Student: The target is a DUF4248 domain-containing protein from Bacteroidota, and the starting design is a minibinder of 78 residues.

Target sequence: MMPIIFDDEQLPKVKAYYKYELAEMYCVCTKTFSAWIHMYFEELQQFGYTKHTKLLRPEIVKFLFERLGEP

Starting design: SLANLSPRDRRIARRYARRFDRAADADDPSAISAGFRDLKRDMGASERQIEEFKRDIIRNGIGSLEAMAAFIESIRNQ

In silico complex, binder last:
Amino acid sequence: MMPIIFDDEQLPKVKAYYKYELAEMYCVCTKTFSAWIHMYFEELQQFGYTKHTKLLRPEIVKFLFERLGEP
Amino acid sequence: SLANLSPRDRRIARRYARRFDRAADADDPSAISAGFRDLKRDMGASERQIEEFKRDIIRNGIGSLEAMAAFIESIRNQ
Repeated sequence: MMPIIFDDEQLPKVKAYYKYELAEMYCVCTKTFSAWIHMYFEELQQFGYTKHTKLLRPEIVKFLFERLGEP
Repeated sequence: SLANLSPRDRRIARRYARRFDRAADADDPSAISAGFRDLKRDMGASERQIEEFKRDIIRNGIGSLEAMAAFIESIRNQ
């Protein structure tokens, strides 16, 4: 049974984040986080992502929360 | 564990685990995504099975031999 969470402060807001910021939220180093999200590289490219991208736009962040689960 | 796989499947597991480990080390995003495409084709896996494997390797590491062996074993047991 999943707990019900009523406190919105426990859920991160969908906004732009630097890749290193998301890595910190998931408690991993940036290299590990990059490897995780690159499992979805073809989808990320549709949002304009490249291997040089450091700032992740809100639409990418929303996609990643849906695939990786929220941090 | 590897112990439940045939010798051929153990070789497949080791080959793919090393492939993913190298792709992650090389900072080469298309190599990682191609690895999953090739794994899906080679194992005849469904999209759901690949997504479950992706979540497992988040917990265990992208180049985890243990996670790869468990994935192959699950496919063989269907």

How does this binder sit on the target?

Tutor: Mostly through its second and third helices. Keep in mind that every structure and every shift in binding here comes from computation, not measurement.

The target's Met39 lies at the centre, surrounded by the binder's Ile32 and Phe36 from helix 2 and Lys54, Ile57 and Ile58 from helix 3. On one side, binder Pro29 rests against the target's His38, Phe41 and Lys51. On the other, binder Glu51 hydrogen-bonds to target Tyr40, and Ile58 meets target Trp36. Helix 1 contributes a salt bridge from Asp25 to the target's Lys31.

Student: How does the swap Ala17Ser affect the thermodynamic favourability of binding?

Tutor: It is predicted to go up, so this variant becomes the incumbent, the best design so far and the one we build on. Position 17 is in the binder's first helix, and neither alanine nor serine makes a lasting contact with the target there. Serine adds a hydroxyl to a small side chain, but the contacts don't explain the gain.

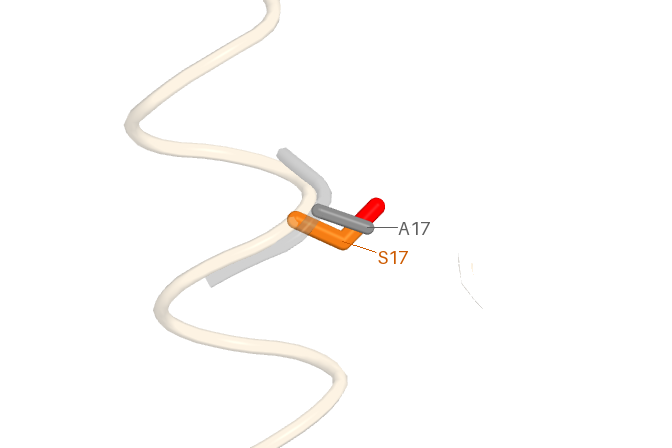
Ala17Ser, with the old side chain in gray and the new one in orange; target residues, blue in these close-ups, are too distant to be drawn here. Here and below, any dashes link polar atoms that lie close in one sampled model; the text goes by what most predictions agree on, which may be fewer bonds.

Student: Could Pro29Leu weaken the interaction with the target?

Tutor: Yes, it is predicted to weaken it, and the incumbent stays. Near the start of binder helix 2, proline's compact ring lies against the target's His38, Phe41 and Lys51. Leucine keeps only His38. Both side chains are nonpolar, so I would infer that shape matters here. Proline also restricts the backbone, which may help position this end of the helix.

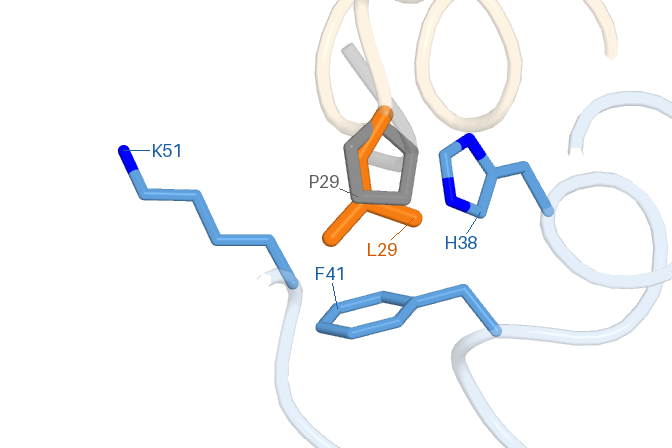
Pro29Leu beside the target's His38, Phe41 and Lys51.

Student: Describe the binding consequence of the Pro29Tyr variant.

Tutor: Decline. The predicted loss is large, so proline is kept. With tyrosine there, the binder cannot be placed reliably on the target, leaving no new contacts to compare with proline's. A large aromatic ring may be a poor substitute for a small, rigid one, but that is an inference from chemistry alone.

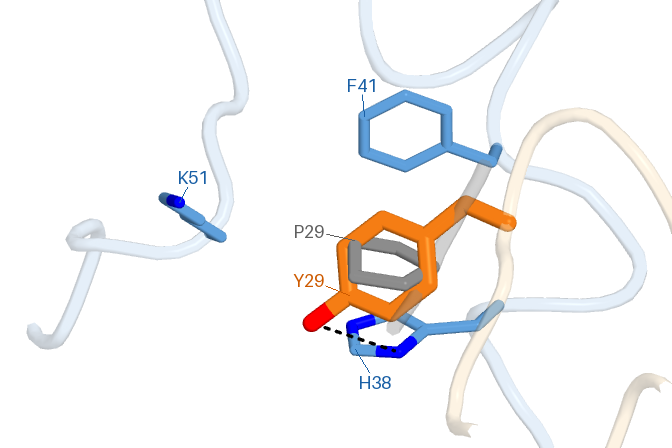
Pro29Tyr with target residues His38, Phe41 and Lys51.

Student: What happens to the favourability of binding with Lys54Ile?

Tutor: It drops sharply in the prediction, and the swap is set aside. In binder helix 3, Lys54 lies along the target's Met39 and Tyr40 and hydrogen-bonds to the backbone of Met39. Isoleucine still touches both, and it adds packing and a backbone hydrogen bond with target Trp36, but the bond to Met39 is gone.

Other contacts go too: binder Asp25 loses its backbone hydrogen bond to target Lys31, binder Glu51 its packing against Tyr40, and binder Ile58 its packing against Met39. Lysine offers a long hydrocarbon stem with a polar tip, and this site may need both.

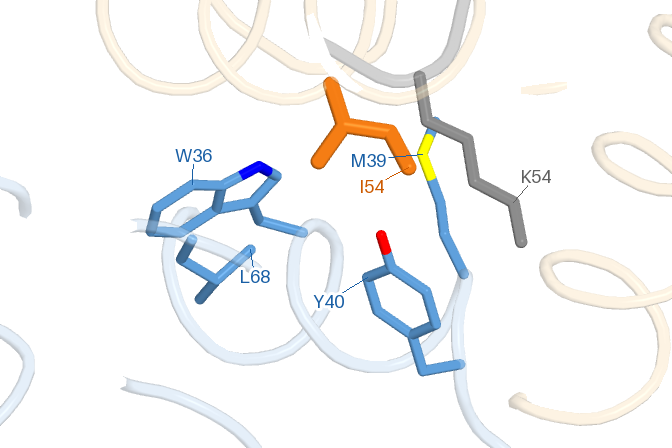
Lys54Ile among the target's Trp36, Met39, Tyr40 and Leu68.

Student: Might Pro29Asp loosen the binder's hold?

Tutor: Yes, it is expected to loosen it greatly, so the incumbent stands. No dependable bound arrangement emerges for this variant. Aspartate is generally comfortable near the start of a helix, but it replaces the nonpolar ring that meets the target's His38, Phe41 and Lys51 with a charged group. Losing that ring is again a plausible cause.

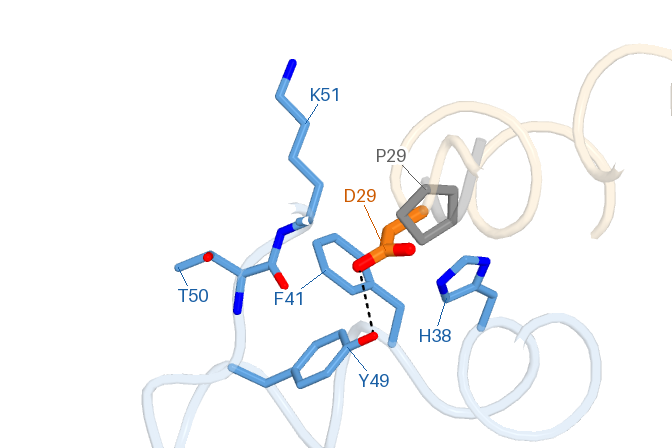
Pro29Asp with the target's His38, Phe41, Tyr49, Thr50 and Lys51.

Student: What effect does Arg15Asp have on binding?

Tutor: None. It is predicted to bind about as well as the incumbent, which keeps its arginine. Neither residue at this position in binder helix 1 holds a steady contact with the target, which may be why even reversing the charge makes so little difference.

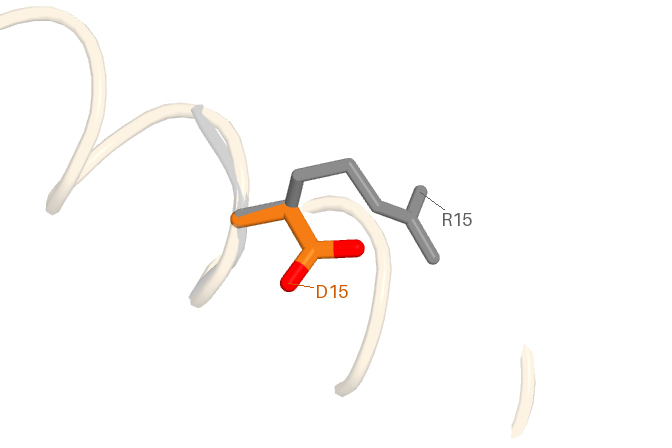
Arg15Asp, with no target residue near enough to be drawn.

Student: How is the favourability of binding affected by Lys54Arg?

Tutor: The computed favourability goes down, and lysine stays. Arginine preserves the positive charge and still lies against the target's Met39 and Tyr40, but the hydrogen bond to the Met39 backbone disappears. Arginine can donate hydrogen bonds, so perhaps its broad, flat tip cannot take up the position of lysine's small amino group. Charge alone seems insufficient.

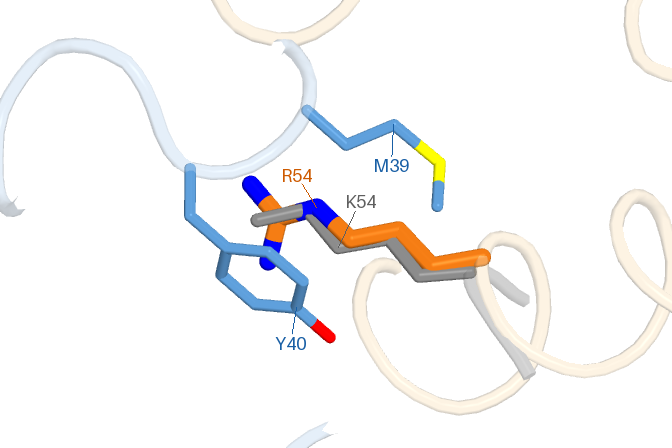
Lys54Arg next to target Met39 and Tyr40.

Student: Could Glu51Trp weaken the interaction?

Tutor: Yes, the prediction is for much weaker binding, so it is not carried forward. In the incumbent, Glu51 on helix 3 rests against target Tyr40, hydrogen-bonds to it, and forms a salt bridge with target Arg67. Tryptophan gives all of that up and only grazes Arg67. Binder Ile58 picks up a contact with target Leu68, apparently too little to compensate. The likely lesson is that this spot suits a carboxylate, which can accept a hydrogen bond from a tyrosine hydroxyl.

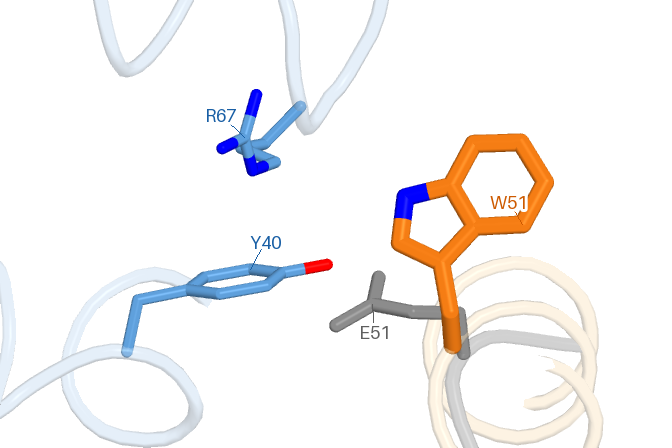
Glu51Trp with the target's Tyr40 and Arg67.

Student: Give me a verdict on the binding consequence of Ile57Leu.

Tutor: Improvement, according to the prediction. This variant is the new incumbent, carrying both Ala17Ser and Ile57Leu. On binder helix 3, leucine sits against target Met39 as isoleucine does, while binder Ile32 loses its contact with target Ala35. Leucine is the same size but branches farther from the backbone and is generally better suited to helices. That might help, though the contacts themselves don't account for the gain.

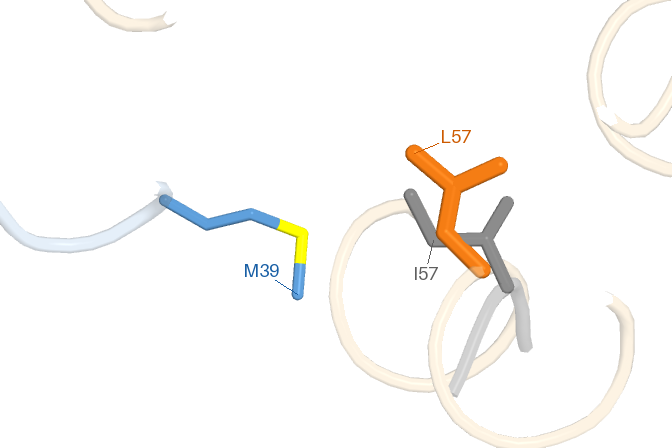
Ile57Leu beside the target's Met39.

Student: What does Glu51Arg do to the thermodynamic favourability of binding?

Tutor: It is predicted to fall steeply, and glutamate remains. The binder's Glu51 has a hydrogen bond and packing with target Tyr40, whereas arginine finds no stable partner. A new contact between binder Ser33 and target Phe41 doesn't rescue the variant. As with tryptophan, losing the hold on Tyr40 is a likely cause, and a positive charge near target Arg67 may add to the cost.

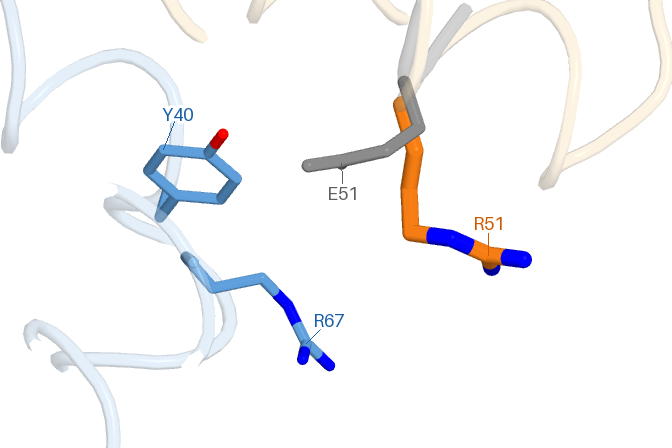
Glu51Arg with target residues Tyr40 and Arg67.

Student: With Leu57 now in the binder, could Lys54Ile weaken the interaction?

Tutor: Yes, modelled binding is far weaker here too, and the incumbent is unchanged. This time there is no trustworthy placement of the binder, so I can't say what isoleucine touches. Its side chain cannot supply lysine's hydrogen bond to the target's Met39 backbone in either setting, which could explain both results.

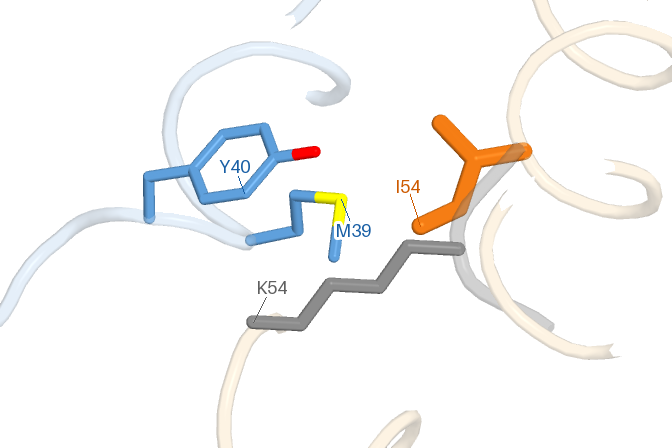
Lys54Ile alongside the target's Met39 and Tyr40.

Student: How would you sum up the effect of Ile58Ala?

Tutor: Decline, and a large one is predicted, so isoleucine stays. From binder helix 3, Ile58 reaches both Trp36 and Met39 of the target. Alanine still touches Trp36 and gains a backbone hydrogen bond to it, but no longer reaches Met39. A lone methyl group probably leaves too much of this hydrophobic patch uncovered.

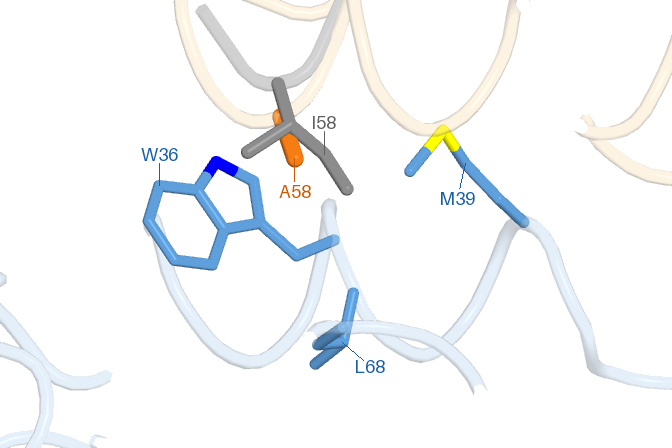
Ile58Ala with the target's Trp36, Met39 and Leu68.

Student: Does binding become more or less favourable with Lys54Phe?

Tutor: Much less, by the prediction, and the incumbent holds. The bound arrangement is too uncertain to read contacts from. Phenylalanine offers plenty of nonpolar surface, but its ring cannot replace lysine's hydrogen bond to the backbone of target Met39. The result fits the idea that this bond matters, without proving it.

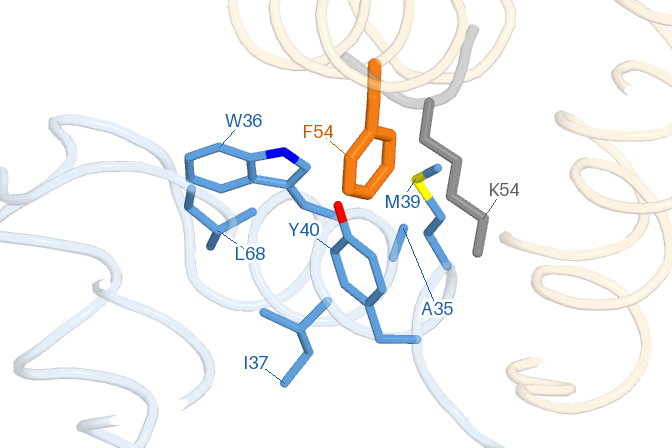
Lys54Phe amid the target's Ala35, Trp36, Ile37, Met39, Tyr40 and Leu68.

Student: Could Ser33Phe make the interaction weaker?

Tutor: Yes, weaker binding is expected, so serine is retained. In the incumbent's helix 2, Ser33 touches target Glu42, and Arg37 forms a salt bridge with that same glutamate. Phenylalanine keeps the Glu42 contact and adds one with target Phe41, but the Arg37 salt bridge is lost. Positions 33 and 37 are about a helical turn apart, so the ring may crowd the arginine and cost more than it gains.

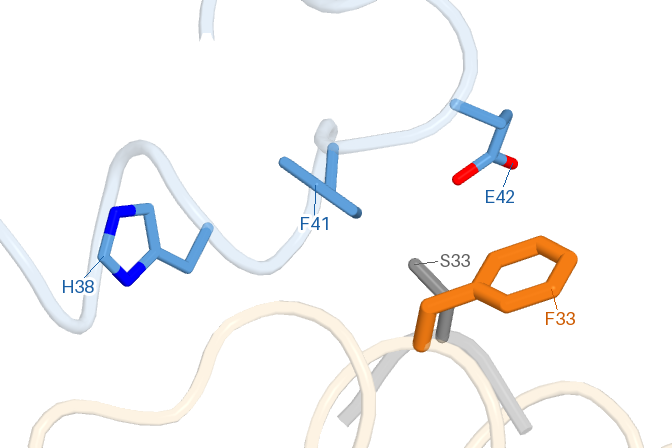
Ser33Phe near target His38, Phe41 and Glu42.

Student: What is the binding consequence of Asp27Asn?

Tutor: None. Predicted binding is about level, and the swap is not adopted. Asp27 lies in the binder loop before helix 2 and only brushes target His38. Asparagine, similar in shape but uncharged, brushes both His38 and Lys51 of the target. Such glancing contacts probably contribute little either way.

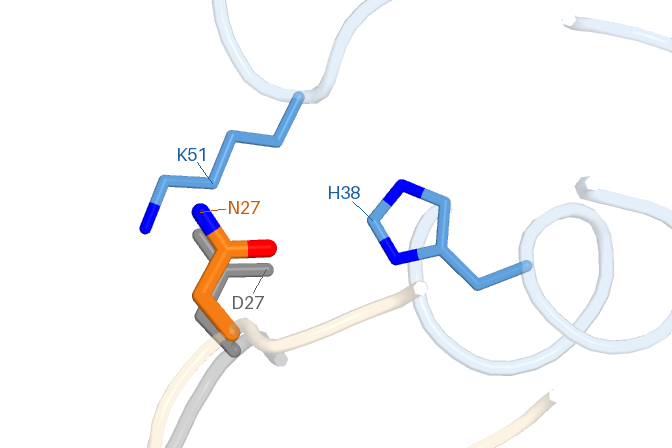
Asp27Asn with the target's His38 and Lys51.

Student: How does the favourability of binding respond to Ile58Trp?

Tutor: It is computed to go down a long way, so the incumbent keeps Ile58. Tryptophan retains isoleucine's contacts with the target's Trp36 and Met39 and extends to its Tyr26, Phe33 and Leu68. Those added contacts don't explain a loss, although fitting in so large a ring might strain the interface. Taken with the alanine variant, this suggests that the site prefers a medium-sized side chain.

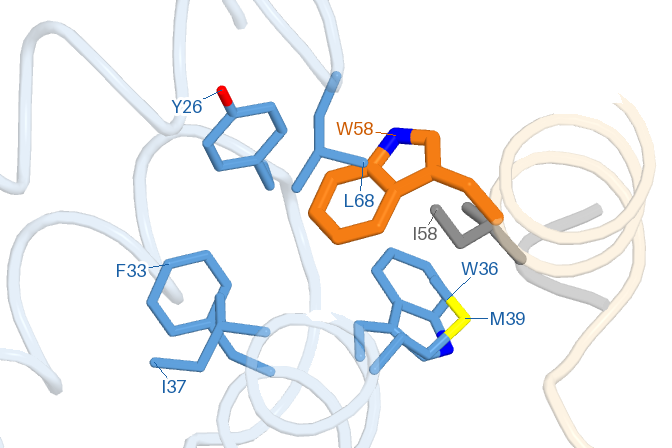
Ile58Trp among the target's Tyr26, Phe33, Trp36, Ile37, Met39 and Leu68.

Student: Could Pro29Tyr weaken the interaction when made on the present incumbent?

Tutor: Yes, it is predicted to weaken it severely, and proline stays. Here tyrosine does have a modelled position, against the same target residues as proline: His38, Phe41 and Lys51. The contacts therefore leave the loss unexplained. A need for proline's particular shape or backbone rigidity would fit every swap tried at this position.

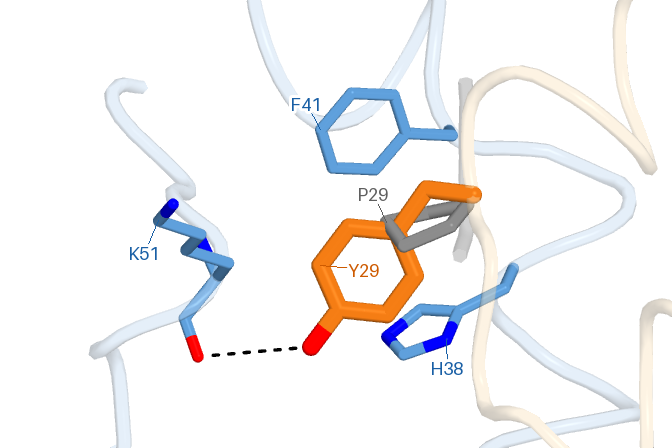
Pro29Tyr beside target His38, Phe41 and Lys51.

Student: Which design comes out best overall?

Tutor: The one carrying Ala17Ser and Ile57Leu. It is predicted to bind far better than the starting design, and its interface is modelled with confidence.

Final design: SLANLSPRDRRIARRYSRRFDRAADADDPSAISAGFRDLKRDMGASERQIEEFKRDLIRNGIGSLEAMAAFIESIRNQ

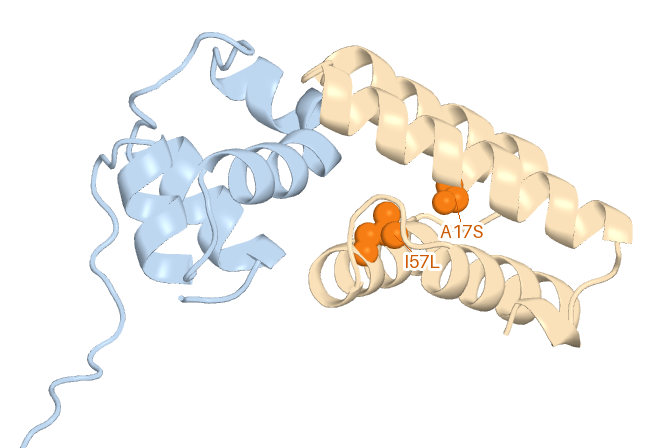
The whole final complex, with the target in pale blue, the binder in pale orange, and the side chains changed by Ala17Ser and Ile57Leu as orange spheres.

Student: So what does this target want from a binder?

Tutor: The predictions favour a hydrophobic cradle around the target's Met39, built from the binder's Ile32, Phe36, Leu57 and Ile58. Leucine is preferred to isoleucine at 57, while 58 does much better with isoleucine than with a tiny or very bulky side chain. Around that core, they favour binder Pro29 against the target's His38, Phe41 and Lys51, binder Lys54 for its hydrogen bond to the Met39 backbone, and binder Glu51 for its hold on target Tyr40. Salt bridges from binder Asp25 to target Lys31 and from binder Arg37 to target Glu42 complete the interface, with a small serine at 33 apparently leaving room for the latter. Away from the target, serine is favoured at 17 for reasons that remain unclear.

They argue against replacing the binder's Pro29, Glu51 or Lys54, even with a similar residue such as arginine for lysine, and against adding aromatic bulk at 33 or 58. On this surface, touching more of the target does not by itself improve predicted binding.